Substitutions in an antibody Fv designed against bacteriophage HK97 gp10

The target was the tail component gp10 of bacteriophage HK97, or possibly one domain of it. Its site comprised a strand surface rich in aromatic side chains, the adjoining loops and a basic stretch of helix. All structures were computed, and every verdict on binding came from a prediction for the interface, with nothing measured.

Target sequence: MTDCAKVFETALAAGNAALEAAKPTPMTVVGGGERYFVSEGACGFAWVAFKGNTKFGRWAKKVGVARAAYPTGMQYWVSQGGQSVDRKEAFARAFAAVLNSNGIEAYANYRMD

Starting Fv: VH: QVQLVQSGAEVKKPGSSVKVSCKASGGTFKKYDISWVRQAPGQGLEWMGWIFVFDGMTNYAQKFQGRVIITADESSNTAYMELNSLKSEDTAVYYCAKWEAVDDDDDPSDVSEIREIWGQGTMVTVSS VL: DIVLTQTPLSLPVSLGDQASISCRSSQSLLESFGVNVLHWYLQKPGQSPKLLIYKASDRASGVPDRFSGSGSGTDFTLKISRVEAEDLGVYFCSQSLDFPSITFGAGTKLELK

In silico complex, binder last:
Amino acid sequence: MTDCAKVFETALAAGNAALEAAKPTPMTVVGGGERYFVSEGACGFAWVAFKGNTKFGRWAKKVGVARAAYPTGMQYWVSQGGQSVDRKEAFARAFAAVLNSNGIEAYANYRMD
Amino acid sequence: QVQLVQSGAEVKKPGSSVKVSCKASGGTFKKYDISWVRQAPGQGLEWMGWIFVFDGMTNYAQKFQGRVIITADESSNTAYMELNSLKSEDTAVYYCAKWEAVDDDDDPSDVSEIREIWGQGTMVTVSS
Amino acid sequence: DIVLTQTPLSLPVSLGDQASISCRSSQSLLESFGVNVLHWYLQKPGQSPKLLIYKASDRASGVPDRFSGSGSGTDFTLKISRVEAEDLGVYFCSQSLDFPSITFGAGTKLELK
Repeated sequence: MTDCAKVFETALAAGNAALEAAKPTPMTVVGGGERYFVSEGACGFAWVAFKGNTKFGRWAKKVGVARAAYPTGMQYWVSQGGQSVDRKEAFARAFAAVLNSNGIEAYANYRMD
Repeated sequence: QVQLVQSGAEVKKPGSSVKVSCKASGGTFKKYDISWVRQAPGQGLEWMGWIFVFDGMTNYAQKFQGRVIITADESSNTAYMELNSLKSEDTAVYYCAKWEAVDDDDDPSDVSEIREIWGQGTMVTVSS
Repeated sequence: DIVLTQTPLSLPVSLGDQASISCRSSQSLLESFGVNVLHWYLQKPGQSPKLLIYKASDRASGVPDRFSGSGSGTDFTLKISRVEAEDLGVYFCSQSLDFPSITFGAGTKLELK
């Protein structure tokens, strides 16, 4: 029997490890005739989507670690990794992988800002 | 049942700011997420942004990024939307709204109802 | 940004007519679990919007069965089988693919000719 809190903590740990190991694609931004190097790459968001009508989904909603999507589903939004979409995506993919390995269907998503 | 009651109409000059309040009742405010949507006279709806009260996380539409600040005060169960550097095109009705799935953790059934809760709207007029 | 294009922008009718309103999205509104996150609203003069249809085809509580929604991916349709006076107003589609970010169509005014 999977302990929902234990699975969540394992997913957090995997997410943080992947975030720390990530190597964002650097970018150069040109403004006002100057070149600026952005080592952390593009800004953006990432989240992990999973179903709300499962044991894990109901647990996550009850304890408040994830937010309801509209009209259905649950989302864990990645607050870690500053503004780097590459780091946030790495977190989300590793987090989702732990959920999936525990029989919880989950998808990592991201969007550039 | 959740209810959202907004502050009254305001008349503002260009360049000023407005702060609209949205008082919530009928649930646990800490768990609320609240959106702000506006509608100019005779025009469509524009989502402005959103707040999750629990951790204060916000999301803003790109059009309003840098001009809008959404906050929540747990002591008064009230969310606020502040729009800065007002222009005449900001004349609109401003709504707070909550998208809600009606179910209960104690109910073994799936989600049985989807609904939206809208405040009554706050007219903000920007004129010289 | 996801753009929703409604047609027509104005729809003159007689009471008892069938009405059809189109909403086209700039990108697919199928989310990870196969749900179309496209919704329809009616706004009557002086009132806030009221949900009619969610998930492309599901009627909200209290909505008469003369309202039906269809479509998937990028193309969606709202139909009213027999227009009544209470159905007059402005109809909006909206999408919630990356909730809490939401966009709305420009609206279709259903009015007596």

Binder residues are marked HC (heavy chain) or LC (light chain), and unmarked residues belong to the target. Numbering is sequential along each chain.

In the starting model, the target loop bearing Tyr70 and Pro71 was contacted by HC Trp99, Ile114 and Glu116 and by LC His39, Lys55, Ser96 and Phe99. HC Trp50 and Met57 lay against Arg67. LC Ser32 and Phe33 met the strand surface around Tyr107, and LC Asp98 paired with Arg111. Each mutant was made from the best design so far and compared with it.

LC Ser96Ile, in CDR-L3, was computed to be strongly unfavorable and was discarded. The serine had formed a hydrogen bond with the backbone of Tyr70, whereas the mutant could not be placed reliably on the target. Isoleucine has no hydroxyl and is branched and bulkier, so it probably both removed the bond and crowded the loop.

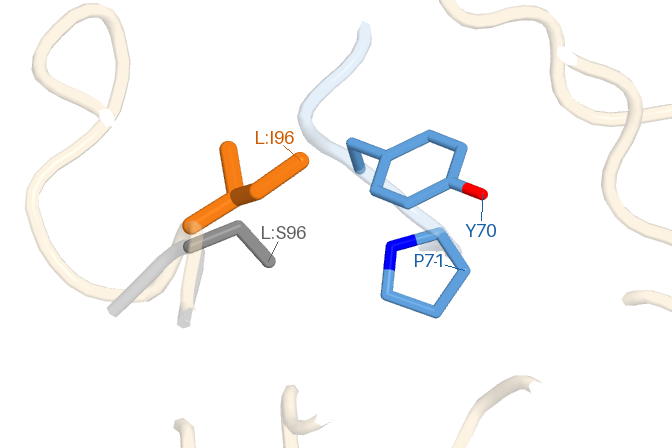
LC Ser96Ile laid onto the earlier design's pose near Tyr70 and Pro71, with the old side chain in gray, the new one in orange and target residues in blue. In every panel, a dashed line is a polar contact in that particular model; only those that persist from model to model count as bonds in the text.

LC Phe33Leu, in CDR-L1, scored below the starting design. The phenylalanine ring had rested against Ala49, Phe50, Lys51, Glu105 and Tyr107, and leucine retained only Tyr107. Hydrophobic character alone thus seemed insufficient, with a broad, flat ring needed to cover this patch.

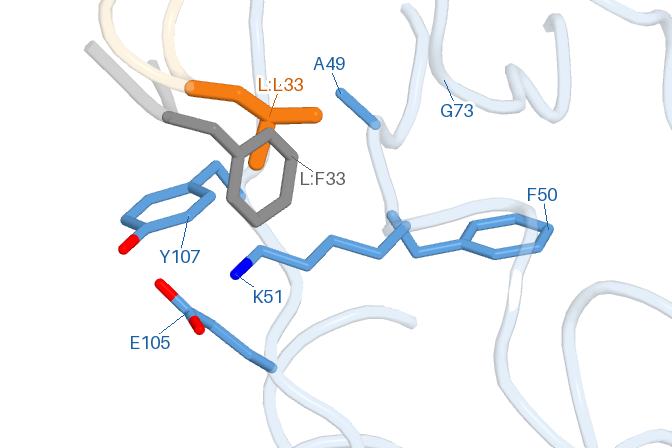
LC Phe33Leu with Ala49, Phe50, Lys51, Glu105 and Tyr107.

HC Ile114Leu, in CDR-H3, left predicted binding essentially unchanged and was not kept. Isoleucine had touched both Tyr70 and Pro71, while leucine touched only Pro71. The position apparently tolerated a change in branching, perhaps because other binder residues still surrounded Tyr70.

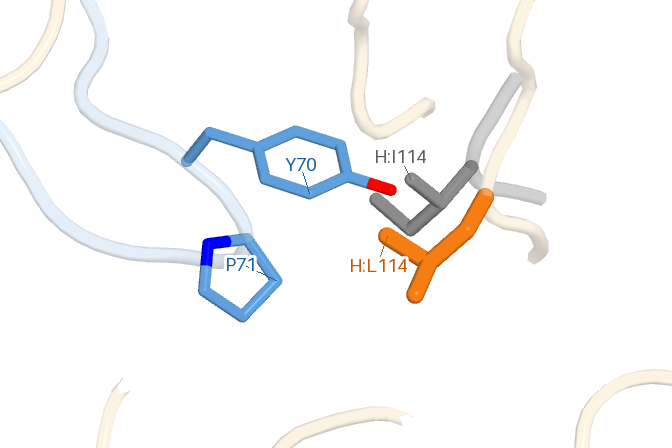
HC Ile114Leu beside Tyr70 and Pro71.

A mutant combining HC Asp55Tyr, LC Phe33His and LC His39Met was a much poorer predicted binder, and its position on the target was uncertain. HC Asp55, in CDR-H2, had made no stable contact, but LC Phe33 had covered the Ala49 patch and LC His39, also in CDR-L1, had lain against Tyr70 and Pro71. A smaller, more polar ring at the former site and a flexible chain at the latter could each have weakened packing, although their effects could not be separated.

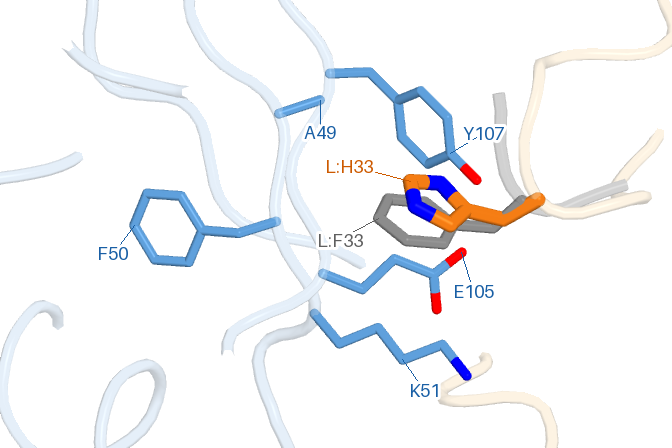
LC Phe33His laid onto the earlier design's pose, with Ala49, Phe50, Lys51, Glu105 and Tyr107.

LC Phe33Arg was predicted to destabilize the complex severely. No dependable binding mode replaced the one in which the ring had spanned the patch. Although Glu105 offered a possible charge partner, a flexible cation was probably ill suited to a surface that favored ring packing and also carried Lys51.

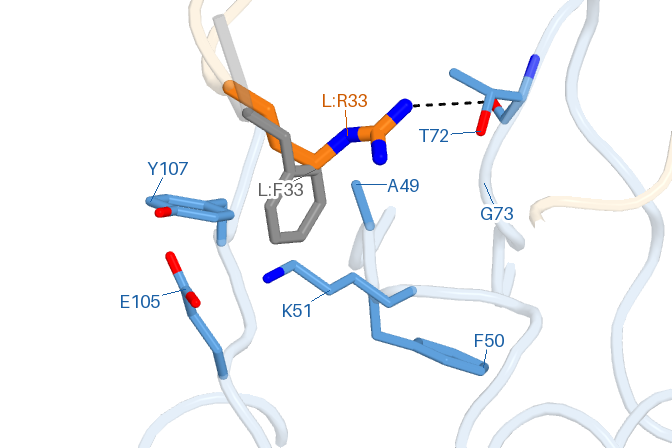
LC Phe33Arg near Ala49, Phe50, Lys51, Glu105 and Tyr107.

Together, the CDR-L3 substitutions LC Ser96Leu, Phe99Lys and Ser101Glu scored below the starting design, with no well-defined pose. LC Ser96 had bonded to the Tyr70 backbone, LC Phe99 had leaned on Ala69 and Tyr70, and LC Ser101 had no consistent partner. Losing the serine hydroxyl was a plausible cause, given the isoleucine result, but the new charges may also have contributed.

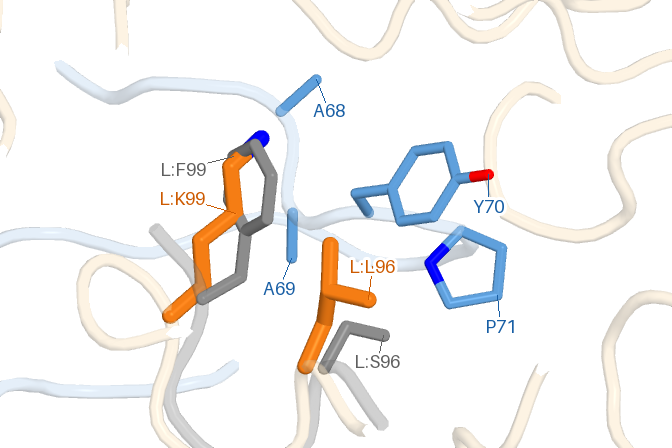
LC Phe99Lys and Ser96Leu beside Ala68, Ala69, Tyr70 and Pro71.

LC Phe99Ala scored about level with the starting design and was not carried forward. The binder shifted, and the alanine met Trp77 in place of Ala69 and Tyr70. HC Asp33 gained packing and a salt bridge with Arg67, and HC Lys31 formed a hydrogen bond to the backbone of Lys62. These contacts may have offset the missing ring, so the neutral result did not show that the ring had been idle.

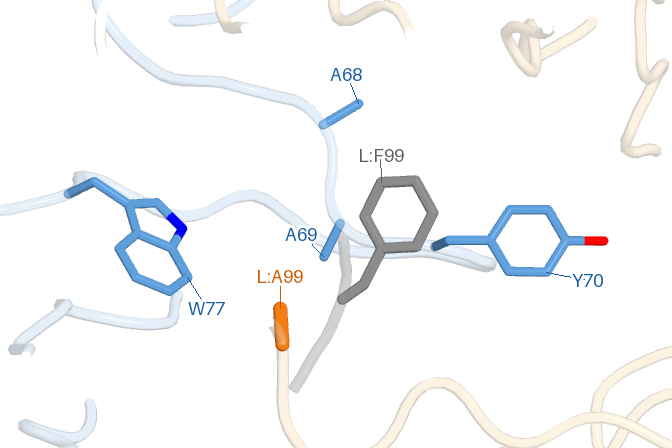
LC Phe99Ala with Ala68, Ala69, Tyr70 and Trp77.

With LC Phe33Ala, the score fell far below that of the starting design. A methyl group could hardly span the surface from Ala49 to Tyr107 as the ring had, and the Fv no longer docked convincingly. Unlike the same truncation at LC position 99, this one produced no compensating arrangement.

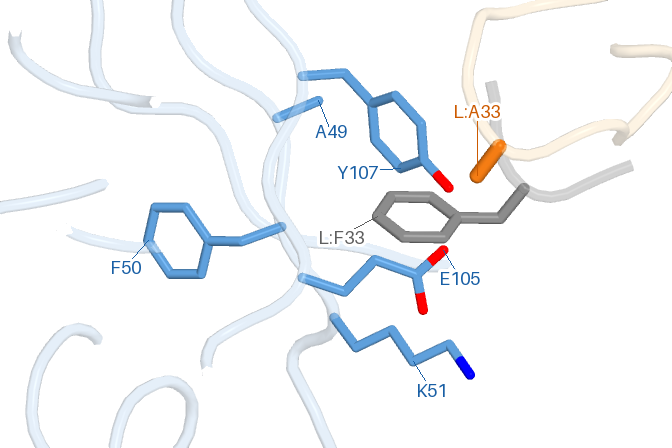
LC Phe33Ala facing Ala49, Phe50, Lys51, Glu105 and Tyr107.

The combination of HC Glu116Asp, LC Val37Gly and LC Ser96Glu was computed to be highly unfavorable, and its placement was unreliable. HC Glu116, in CDR-H3, and LC Ser96 had both hydrogen-bonded to Tyr70, while LC Val37, in CDR-L1, had only grazed Tyr70 and Pro71. The shorter aspartate may have fallen out of reach, and the new glutamate may have forced bulk and charge against the loop backbone. No substitution could be blamed individually.

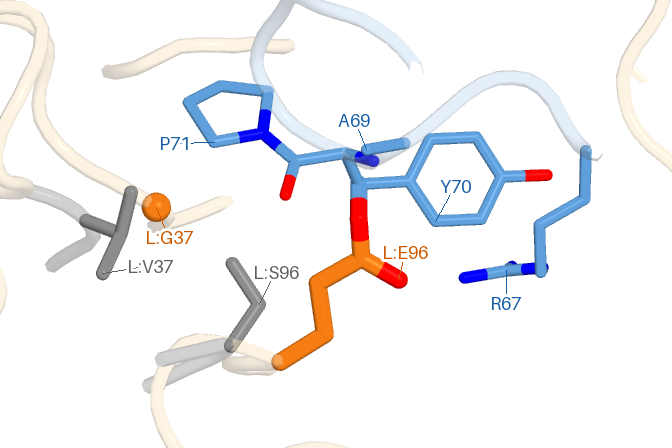
LC Ser96Glu and Val37Gly near Arg67, Ala69, Tyr70 and Pro71.

HC Met57Asp, LC Phe33Tyr and LC Val37Phe jointly gave a far poorer predicted binder with no trustworthy pose. HC Met57, in CDR-H2, had packed against Arg67, and aspartate exchanged that nonpolar surface for a short, charged group. The LC substitutions added a hydroxyl at the Ala49 patch and a large ring near Pro71. Lost packing and crowding were both possible explanations.

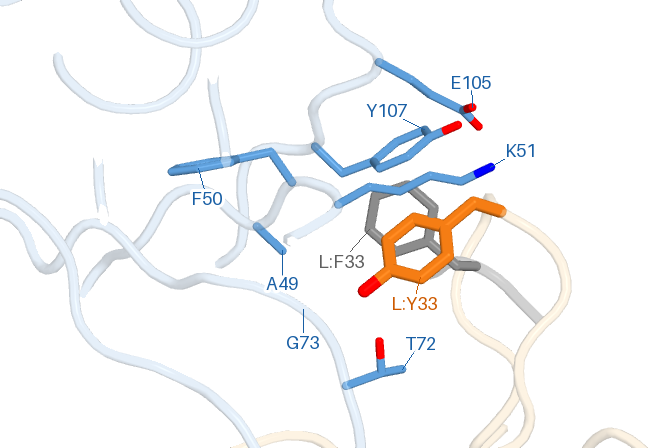
LC Phe33Tyr from the combined mutant, with Ala49, Phe50, Lys51, Glu105 and Tyr107.

LC Phe33Tyr on its own was also computed to be unfavorable, though less so than the combination. The ring was preserved, yet the pose became uncertain, suggesting that the patch accommodated an added hydroxyl poorly. The larger loss in the preceding mutant implied a further cost from one or both accompanying substitutions.

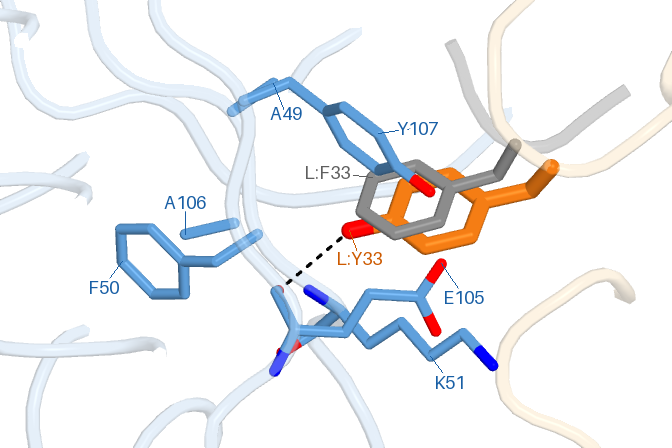
LC Phe33Tyr alone, with Ala49, Phe50, Lys51, Glu105 and Tyr107.

LC Asp98Asn, in CDR-L3, scored above the starting design and became the best design so far. Asparagine still lay against Arg111 but gave up the salt bridge. Elsewhere, HC Asp105 formed a salt bridge with Arg58 and LC Val35 met Thr72. The local contacts did not explain the gain, although a neutral amide is generally less costly to bury than a carboxylate.

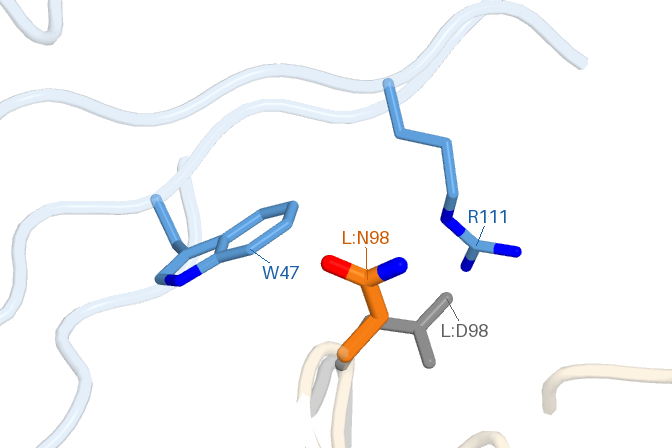
LC Asp98Asn beside Trp47 and Arg111.

On this new background, LC Ser32Gly in CDR-L1 made no appreciable difference to predicted binding and was set aside. The serine's packing against Tyr107 gave way to a hydrogen bond from the glycine backbone to that residue. LC Phe33 additionally reached Ala106, while the HC Asp105 bridge to Arg58 disappeared. The gains and losses appeared to cancel.

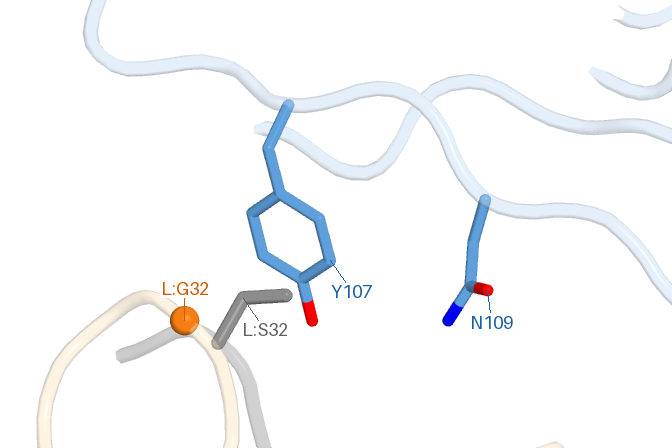
LC Ser32Gly with Tyr107 and Asn109.

LC Ser32Asn was predicted to stabilize the complex and was added to LC Asp98Asn. Asparagine maintained the packing against Tyr107 and also hydrogen-bonded to Asn109, a partner that neither serine nor glycine had engaged. HC Asp103 gained a salt bridge with Lys61 and the backbone of HC Ser109 bonded to Asn53, while the HC Asp105 bridge was again lost. The longer polar side chain probably suited this strand surface, though the rearranged CDR-H3 may have helped as well.

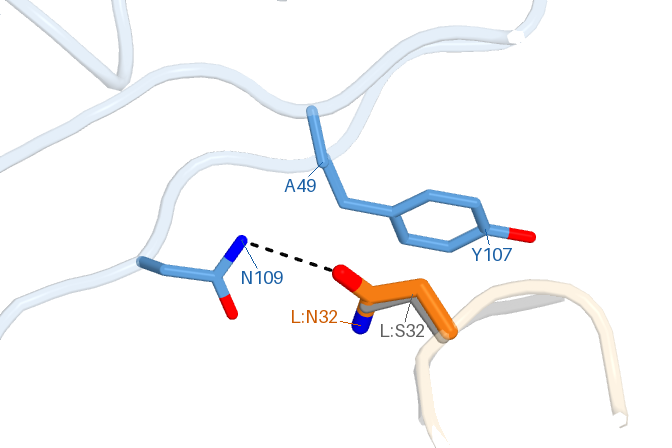
LC Ser32Asn with Ala49, Tyr107 and Asn109.

A mutant carrying HC Trp50Met, Ser109Gly and Asp110Arg was a better predicted binder than the best design so far, and all three substitutions were retained. In CDR-H2, methionine gave up the tryptophan's contact with Arg67. In CDR-H3, glycine lost the backbone bond to Asn53 and only brushed Gly52, Asn53 and Arg58, whereas arginine packed against Asn53, which the aspartate had scarcely reached. HC Trp99 extended its contacts to Ala68 and Ala69, and HC Asp107 paired with Arg58 as the HC Asp103 bridge to Lys61 was lost. A more flexible CDR-H3 or the room freed in CDR-H2 may have allowed a closer fit, but no substitution was tested alone.

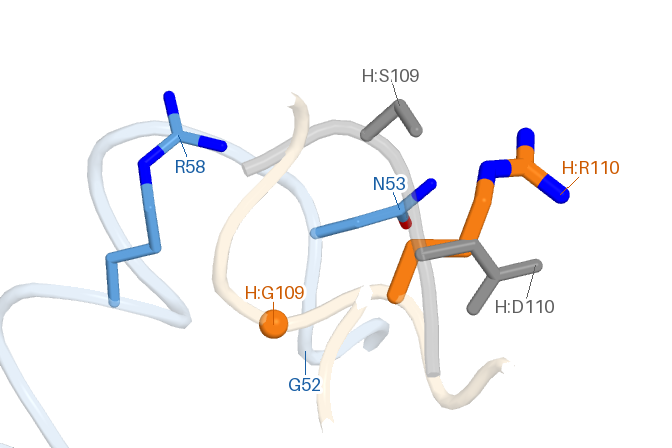
HC Ser109Gly and Asp110Arg near Gly52, Asn53 and Arg58, with the old binder laid onto the new pose.

This mutant was the best design overall. It carried LC Ser32Asn and Asp98Asn with HC Trp50Met, Ser109Gly and Asp110Arg, scored far above the starting design and had a confidently predicted interface.

Final Fv: VH: QVQLVQSGAEVKKPGSSVKVSCKASGGTFKKYDISWVRQAPGQGLEWMGMIFVFDGMTNYAQKFQGRVIITADESSNTAYMELNSLKSEDTAVYYCAKWEAVDDDDDPGRVSEIREIWGQGTMVTVSS VL: DIVLTQTPLSLPVSLGDQASISCRSSQSLLENFGVNVLHWYLQKPGQSPKLLIYKASDRASGVPDRFSGSGSGTDFTLKISRVEAEDLGVYFCSQSLNFPSITFGAGTKLELK

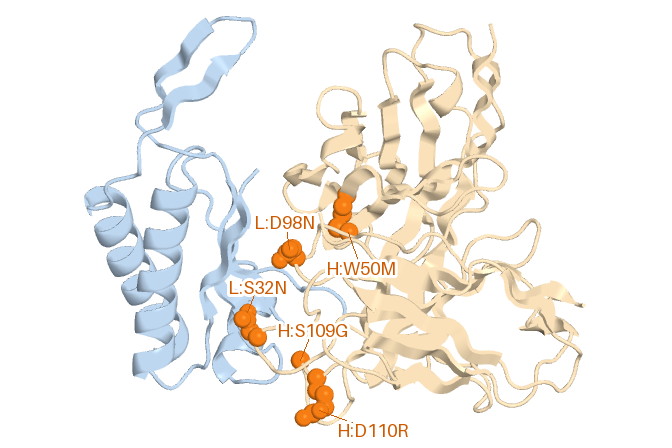
The whole final complex, with the target in pale blue, the binder in pale orange and side chains that differ from the start as orange spheres.

Overall, the predictions favored a binder that covered the strand patch and enclosed the Tyr70 loop. LC position 33 called for phenylalanine against Ala49, Phe50, Lys51, Glu105 and Tyr107, since smaller, charged and hydroxylated replacements all scored lower. LC position 96 favored a small serine bonded to the Tyr70 backbone, and every mutant with a larger residue there fared worse. Around that loop, the final model retained packing by HC Trp99 and LC Val37, His39 and Lys55, along with the hydrogen bond from HC Glu116, although none of these was tested singly. HC position 114 accepted isoleucine or leucine, and LC position 99 tolerated alanine with a shift in pose.

Neutral amides were favored at LC position 32, beside Tyr107 and Asn109, and at LC position 98, against Trp47 and Arg111. In the final model, Arg67 was met by HC Phe52, Met57 and a salt bridge from HC Asp55, while HC Asp107 paired with Arg58 and HC Arg110 lay against Asn53. Individual salt bridges came and went as the designs improved, making them a weak guide. The predictions argued most clearly against replacing the LC Phe33 ring or adding bulk at LC Ser96.